# Side chains at the interface of a minibinder and a PC4 domain protein

Our target was a bacterial transcriptional coactivator p15 (PC4) C-terminal domain-containing protein.

Target sequence: MSKPEITFKAGAVRASVFKNIIISNGKSLTLPKVALEVRYKDNKTGQWKGTNSLSINDIPKAILALQQAYEYLTTKKDSSDNTGNNYTSQ

Starting minibinder: MSEDEREIEALFKEFADAIDNGDVEGMRRALRKIADRLVRLAERKGMSPVQRMFVRLMAEIVRSAADNVDPEQARSIFEALRRFFERIRRSS

Modelled complex:
């Protein structure tokens, strides 16, 4: 899975939602996964970088971003969940 | 009401009391207890895979908060954790 389905941002904190497809007992299952990342600018290179390490100031923002991702995954999606099926008909 | 929910509510009270008293060691202790309890909650049968994933992630964040307690952010952490737990409870 190379691209997230959706990303929730709170300041520099990002919670990205992925849908992984796994094979279990010969059946295909969709398994959601969340990745938490903090973006910062490296003072030495001037480049934006990501880290999984949270500073103290990031913790409330991480909780907020995770809560938004949780609500996204636990709220039923009545539409758009199968948009990939139409992608190949062209 | 489950016994786990009652225990977590007691820990939230412990954390809130520590915040009100400016008791940094109390804040650290309460947060570590909350993190430990969240780990046990994530291992309960009947918890959905999505709920388990988020409870485990939150436990890691809370443990990080306990390791480096910032009294200026403690109230915000408390409110965010309370909101998260309320959401988990309603979703079960």
């Amino acid at each position: 899975m190379s691209k997230p389905e959706i990303t929730f941002k709170a300041g520099a904190v990002r919670a990205s939602v992925f849908k992984n497809i796994i094979i279990s007992n010969g059946k295909s299952l969709t398994l959601p996964k969340v990745a938490l990342e903090v973006r910062y600018k490296d003072n030495k290179t001037g480049q934006w970088k990501g880290t999984n390490s949270l500073s103290i100031n990031d913790i409330p923002k991480a909780i907020l971003a995770l809560q938004q991702a949780y609500e996204y995954l636990t709220t039923k999606k009545d539409s758009s969940d199968n948009t990939g099926n139409n992608y190949t008909s062209q | 009401m489950s016994e786990d929910e009652r225990e977590i509510e007691a820990l939230f009270k412990e954390f809130a009391d520590a915040i009100d008293n400016g008791d940094v060691e109390g804040m650290r202790r309460a947060l570590r207890k909350i993190a430990d309890r969240l780990v046990r909650l994530a291992e309960r049968k009947g918890m959905s895979p999505v709920q388990r994933m988020f409870v485990r992630l939150m436990a890691e964040i809370v443990r990080s908060a306990a390791d480096n307690v910032d009294p200026e952010q403690a109230r915000s952490i408390f409110e965010a954790l309370r909101r998260f737990f309320e959401r988990i409870r309603r979703s079960s």

Nobody measured binding here: structures and outcomes alike are computed predictions.

## Helix 3 and the supporting scaffold

The first trial made three substitutions in the binder's helix 3: Gln51Lys, Leu57Met and Ser64Ile. Gln51 had rested on the target's Tyr70, Leu57 on its Val34 and Leu66, and Ser64 had grazed its Ile59. Predicted affinity fell, so the starting design stayed. The variant could not be placed reliably on the target, which left no contacts to explain the loss.

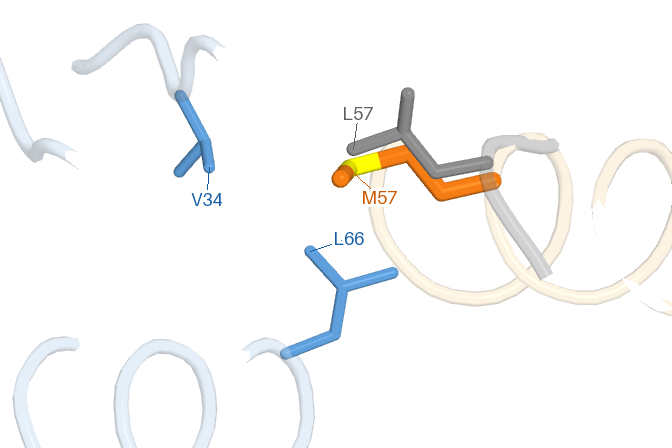
Leu57Met laid onto the earlier pose, with the old side chain gray, the new one orange, and the target's Val34 and Leu66 blue. Only one of the repeated predictions is pictured each time, with dashes for its possible hydrogen bonds; the text goes by what most predictions agree on, which may be fewer bonds.

Next came Asp4Asn in helix 1, where the aspartate had no lasting contact with the target. Predicted affinity was essentially unchanged, and the substitution was not kept. The asparagine found no partner either, so this charge probably mattered little to the interface.

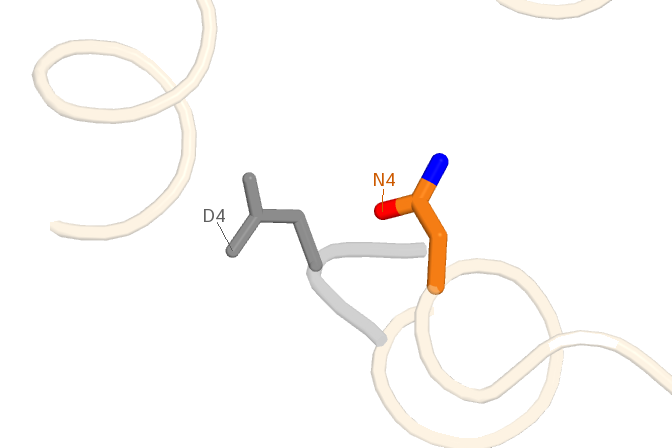
Asp4Asn, with no target residue near enough to draw.

The third trial paired Gln51Lys with Ile61Val in helix 3. The glutamine had leaned on the target's Tyr70, and the isoleucine on its Ala62 and Ile63. Predicted affinity rose, making this the best design so far. Lys51 only brushed the tyrosine, while Val61 kept the isoleucine's partners and added the target's Leu54 and Ile59. Perhaps the smaller branched side chain settled more easily into that hydrophobic patch, though neither substitution was tested alone.

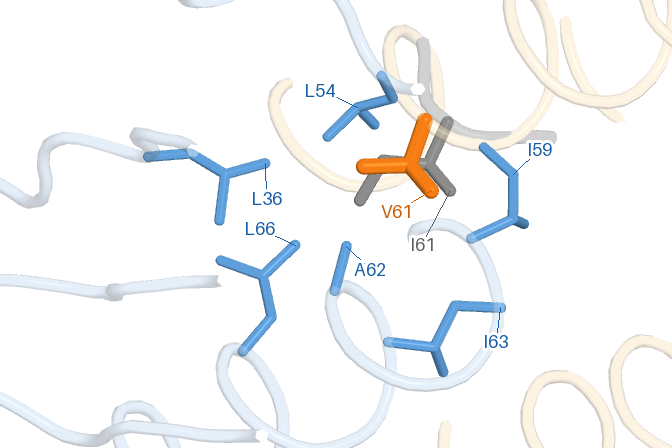
Ile61Val among the target's Leu36, Leu54, Ile59, Ala62, Ile63 and Leu66.

## Along the target's helix

On that new background came Met58Arg in helix 3 and Gln73His in helix 4. The methionine had lain against the target's Ile63 and Leu66, and the glutamine had hydrogen-bonded to its Asn57. The pair was predicted to bind much worse and was dropped. No dependable arrangement of the complex emerged. Burying a charge against hydrophobic side chains is costly and offers one explanation, but the histidine may also have contributed.

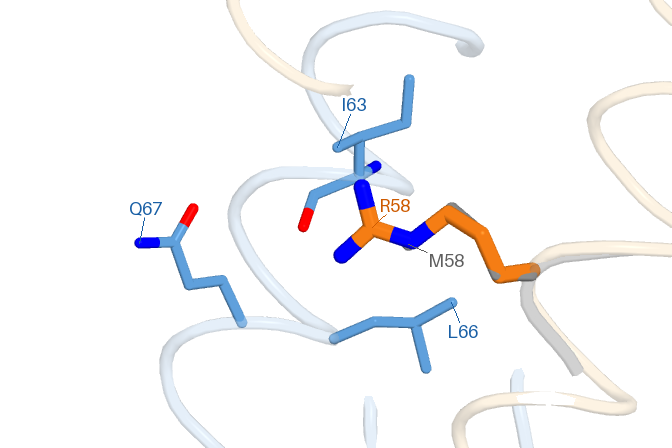
Met58Arg superimposed on the earlier pose, beside the target's Ile63, Leu66 and Gln67.

Trial five was a single substitution in helix 4, Ala80Pro, where the alanine had touched the target's Ile63. Predicted affinity was higher, and the proline was carried forward. It touched the same isoleucine, but notice what happened nearby: the binder's Phe84 gained the target's Leu66 and Tyr70, while the binder's Met58 let go of the target's Ile63 and Leu66. Proline often bends a helix, so it may have repositioned the phenylalanine.

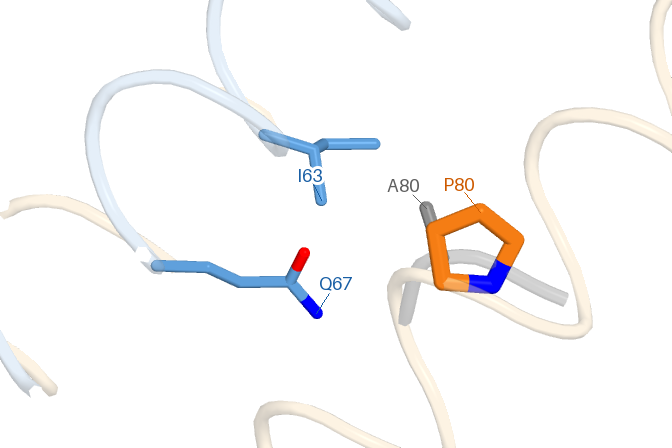
Ala80Pro next to the target's Ile63 and Gln67.

Farther along helix 4, Ile88Arg replaced a side chain that had sat against the target's Tyr70. Predicted affinity fell sharply, and the isoleucine stayed. The variant had no trustworthy placement, but here we can assign the loss to one substitution. This spot beside the aromatic ring probably needed a compact hydrophobic group, and arginine is long and charged.

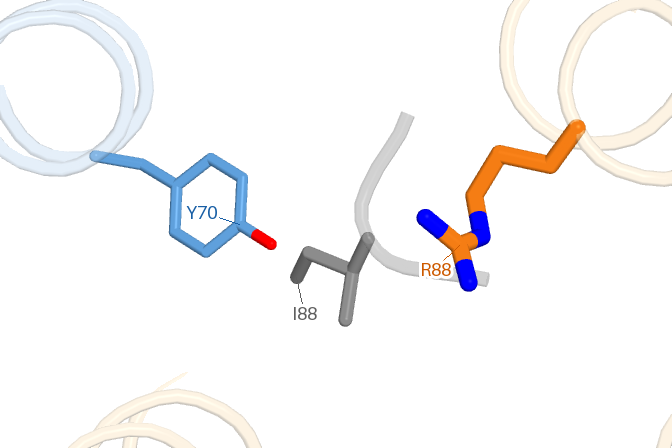
Ile88Arg overlaid on the earlier pose, with the target's Tyr70.

## The target's loop and the hydrophobic face beside it

Trial seven combined Asn68Gln in helix 3, Ser76Pro in helix 4 and Ser91Thr in the binder's tail. Asn68 had touched the target's Ile56, Ser76 had skimmed its Pro60, and Ser91 had lain against its Tyr70 with a hydrogen bond. This variant was predicted to bind better and became the best design so far.

Gln68 now hydrogen-bonded to the backbone of the target's Leu54 and Ile56 and rested on its Ser55 and Ile56. Pro76 and Thr91 behaved like their predecessors, and the binder's Gln73 took over from its Asp70 against the target's Ile56. Glutamine's extra methylene plausibly brought the amide within reach of the backbone, although the gain belonged to the group.

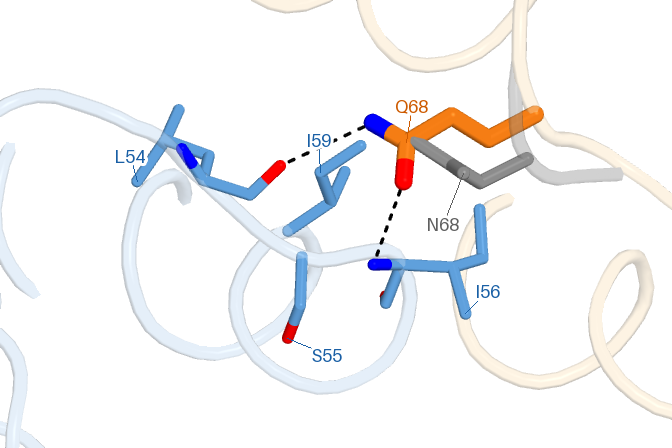
Asn68Gln with the target's Leu54, Ser55, Ile56 and Ile59.

Then came Leu57Met and Met58Leu in helix 3, with Ile88Leu in helix 4. Leu57 had contacted the target's Val34 and Leu66, Met58 by now had no regular partner, and Ile88 had met the target's Tyr70. Predicted affinity rose, and all three were kept. Met57 and Leu88 retained those partners, Leu58 just reached the target's Ile63, and the binder's Val50 joined in against the target's Tyr70. We might infer a better fit from reshaping side chains while keeping them hydrophobic. Leu57Met had also been in the first trial, so a losing combination need not rule out its members.

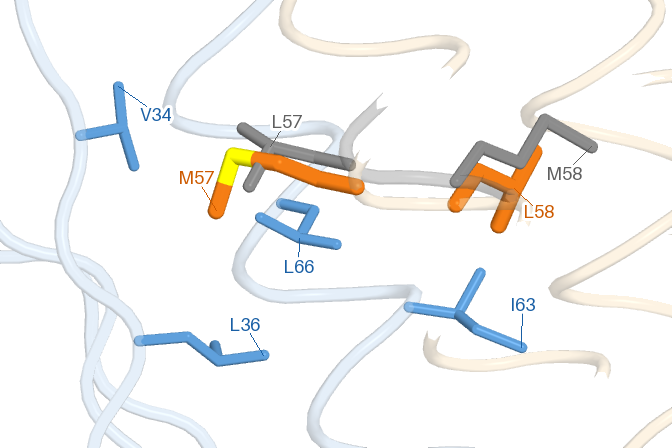
Leu57Met and Met58Leu facing the target's Val34, Leu36, Ile63 and Leu66.

## The polar rim and the outer surface

Trial nine brought Gln68Val in helix 3, with Ile77Ala and Arg87Ile in helix 4. Gln68 had bonded to the target's backbone, Ile77 had covered its Ile59 and Pro60, and Arg87 had lain along its Tyr70 while forming a salt bridge with its Glu71. Predicted affinity was lower, and the set was discarded. Val68 touched only the target's Ser55, Ala77 its Ile56 and Ile59, and Ile87 its Gln67 and Tyr70. These hydrocarbon side chains could not replace the hydrogen bonds or salt bridge, which may explain the loss.

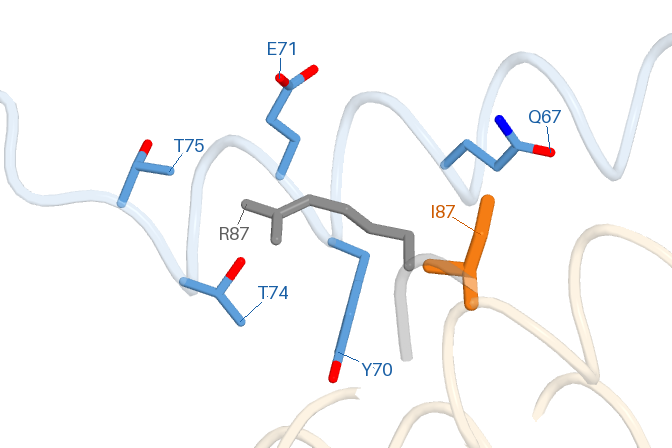
Arg87Ile near the target's Gln67, Tyr70, Glu71, Thr74 and Thr75.

The tenth trial joined Gln68His to Gln73Leu and Phe84Tyr in helix 4. Gln68 had held the target's loop, Gln73 had met its Ile56 and Asn57, and Phe84 had nestled among its Ile63, Leu66, Gln67 and Tyr70. The variant was predicted to bind far worse and went no further. Without a credible model of the complex, we can only suspect disrupted hydrogen bonds or a hydroxyl forced into hydrophobic surroundings.

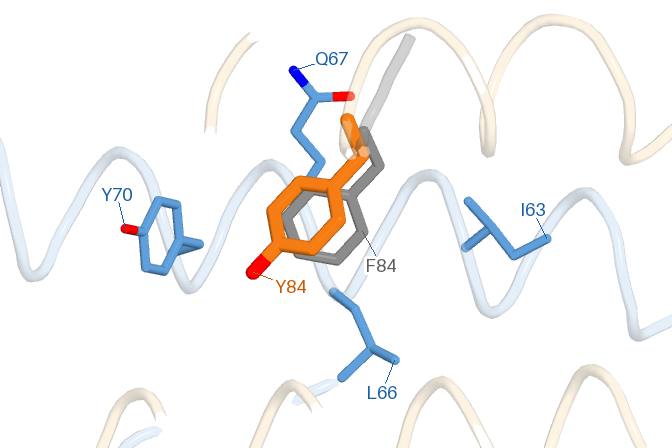
Phe84Tyr placed on the earlier pose, among the target's Ile63, Leu66, Gln67 and Tyr70.

Glu43Gln in helix 2 and Pro71Asp in helix 4 changed binder residues that had made no sustained contact with the target. Predicted affinity held about level, and neither was adopted. The new side chains also stayed out of the interface, presumably why the altered charges mattered little.

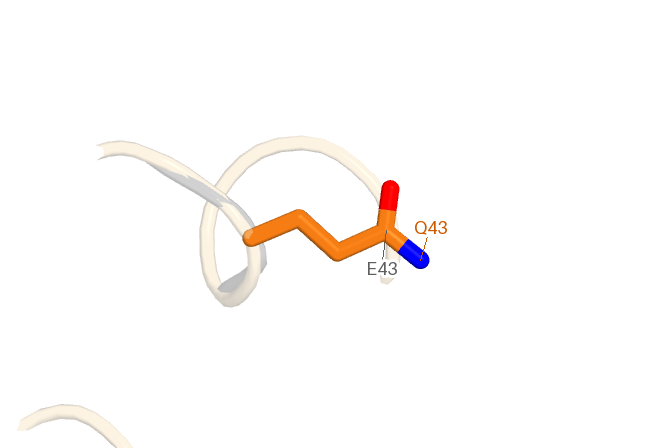
Glu43Gln, with no target residue within drawing range.

## The aromatic side chains and their neighbours

Trial twelve made Phe54Tyr in helix 3, along with Gln73Trp and Phe84Trp. Phe54 had sat among the target's Val34, Leu66, Ala69, Tyr70 and Leu73. Gln73 had bonded to the target's Asn57, and Phe84 had spanned its helix from Ile63 to Tyr70. Predicted affinity was much lower, and nothing was kept.

Tyr54 now touched the target's Leu66, Gln67 and Tyr70, having lost the rest of its pocket. Trp84 shifted to the target's Ile63, Leu64 and Gln67, and Trp73 covered its Ile56, Asn57 and Pro60 without the hydrogen bond. The larger rings probably fitted poorly, though we cannot separate their effects.

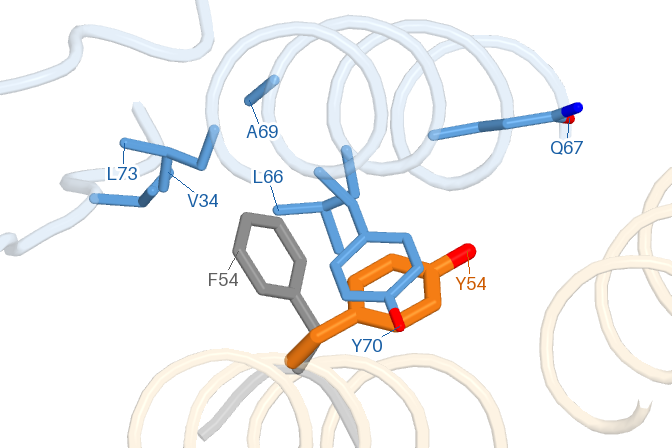
Phe54Tyr with the target's Val34, Leu66, Gln67, Ala69, Tyr70 and Leu73.

Next were Gln68Arg, Ile77Thr and Phe84Ile. The glutamine had bonded to the backbone of the target's Leu54 and Ile56, the isoleucine had rested on its Ile59 and Pro60, and the phenylalanine had reached along its helix to Tyr70. Predicted affinity fell, leaving the best design so far in place. Arg68 kept the bond to the target's Leu54 but lost that to Ile56, Thr77 made only glancing contact, and Ile84 no longer reached the tyrosine. Several modest losses may have added up.

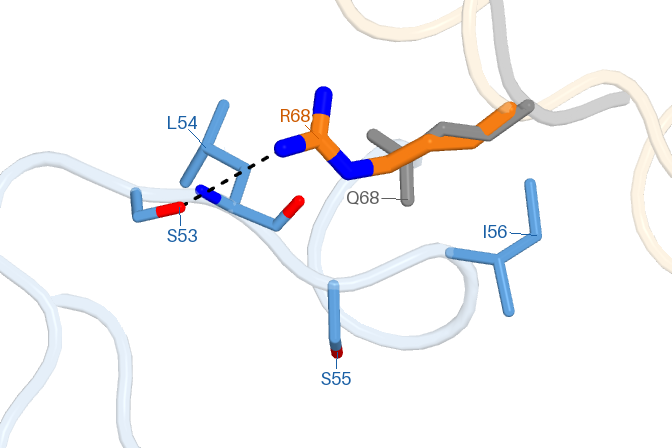
Gln68Arg beside the target's Ser53, Leu54, Ser55 and Ile56.

Trial fourteen combined Phe54Val, Val61Pro and Arg87Leu. Phe54 had filled the pocket between the target's Val34 and Leu73, Val61 had met its Leu54, Ile59 and Ile63, and Arg87 had paired with its Glu71. This design was predicted to bind worse and was set aside. Val54 reached only the target's Leu66 and Tyr70, Pro61 hardly touched the target, and Leu87 stayed against the glutamate without a salt bridge. An underfilled pocket, a strained helix 3 and the missing charge were all plausible causes.

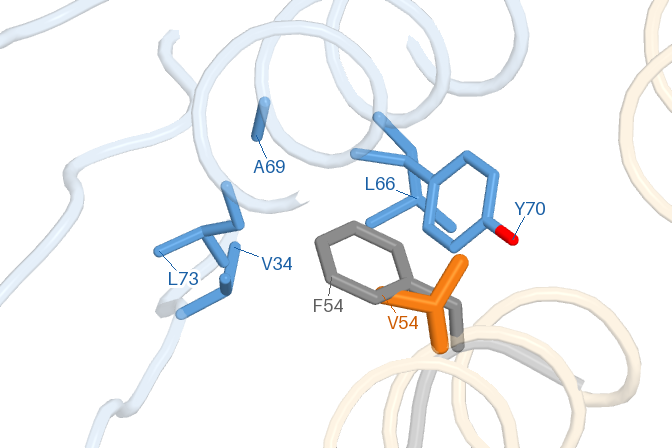
Phe54Val amid the target's Val34, Leu66, Ala69, Tyr70 and Leu73.

## From the binder's tail to the middle of the interface

Ser92Asn altered the binder's C-terminal residue, which had no persistent contact with the target. Predicted affinity hardly moved, and the serine stayed. The asparagine grazed the target's Tyr70, apparently too lightly to matter.

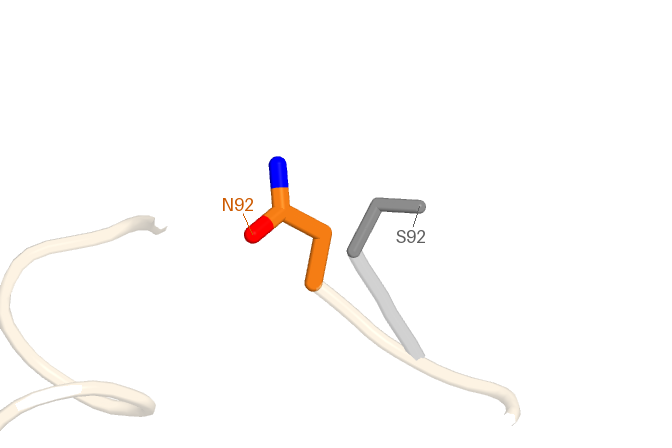
Ser92Asn, with no target residue close enough to appear.

Trial sixteen made Val61Ile, Gln73Ala and Ile77Val. Val61 had touched the target's Leu54, Ile59 and Ile63, Gln73 its Ile56 and Asn57, and Ile77 its Ile59 and Pro60. The variant was predicted to bind about equally well and was not taken forward. Ile61 met the target's Leu36, Ile59, Ile63 and Leu66, Val77 kept the same partners, and Ala73 touched only the target's Ile56. The hydrogen bond to the target's Asn57 therefore looked dispensable, unless the other substitutions compensated for it.

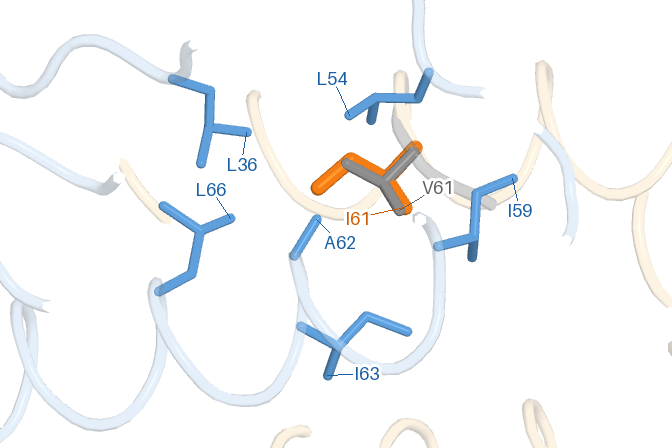
Val61Ile surrounded by the target's Leu36, Leu54, Ile59, Ala62, Ile63 and Leu66.

Arg82Lys, in helix 4, replaced an arginine with no stable partner on the target. Predicted affinity was about the same, so the arginine remained. The lysine likewise made no lasting contact, suggesting that this position lay off the helix's binding face.

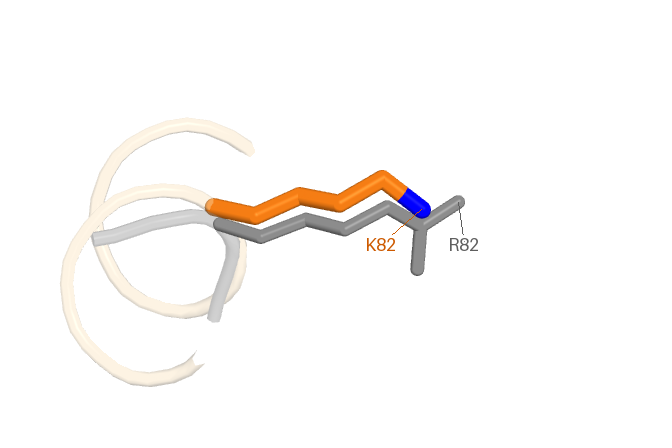
Arg82Lys, with no target residue near enough to show.

Trial eighteen combined Lys51Arg, Pro80Leu and Phe84Tyr. Lys51 had brushed the target's Tyr70, Pro80 had sat on its Ile63, and Phe84 among its Ile63, Leu66, Gln67 and Tyr70. Predicted affinity fell steeply, and the variant was dropped. Arg51 had no regular contact, Leu80 met the target's Ile63 and Leu64, and Tyr84 hydrogen-bonded to the backbone of its Pro60, away from the phenylalanine's site. The binder's Arg87 also stopped resting on the target's Tyr70 and Glu71. Helix 4 may have shifted to satisfy the hydroxyl, or because the proline was gone.

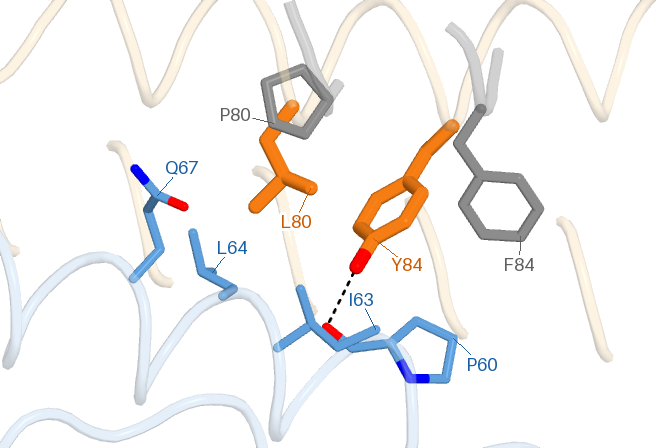
Phe84Tyr and Pro80Leu, with the old binder laid onto the new pose, near the target's Pro60, Ile63, Leu64 and Gln67.

## The whole interface

The best design overall came from trial eight and was predicted to bind far better than the start, with a confidently modelled interface. It carried Gln51Lys, Leu57Met, Met58Leu, Ile61Val, Asn68Gln, Ser76Pro, Ala80Pro, Ile88Leu and Ser91Thr.

Final sequence: MSEDEREIEALFKEFADAIDNGDVEGMRRALRKIADRLVRLAERKGMSPVKRMFVRMLAEVVRSAADQVDPEQARPIFEPLRRFFERLRRTS

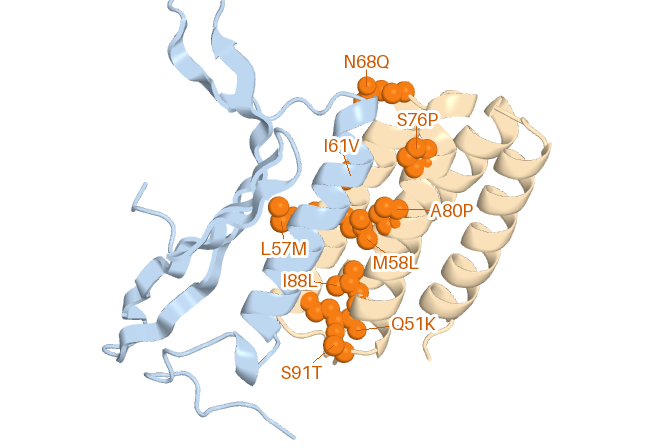
The final complex, with the target pale blue, the binder pale orange and the side chains that differ from the start as orange spheres.

So what did this target want? The predictions favored a hydrophobic face built from the binder's helices 3 and 4, with Phe54 and Phe84 both against the target's Leu66 and Tyr70. Every variant replacing either ring had lower predicted affinity, though each carried other substitutions too. Around them, the predictions favored nonpolar side chains of moderate size: Met57 by the target's Val34, valine or isoleucine at binder positions 61 and 77 by its Ile59, and leucine or isoleucine at 88 by its Tyr70. Proline at binder position 80, on the target's Ile63, was the only substitution shown to raise predicted affinity by itself.

At the edges, the favored design offered specific polar partners: Gln68 for the target's backbone at Leu54 and Ile56, Arg87 for its Glu71, and Thr91 for its Tyr70. The predictions argued most directly against arginine at binder position 88. From combined substitutions, they also cautioned against arginine at 58, tyrosine or tryptophan at 84, tyrosine or valine at 54, and giving up the polar contacts at 68 and 87. Substitutions away from the interface made little predicted difference.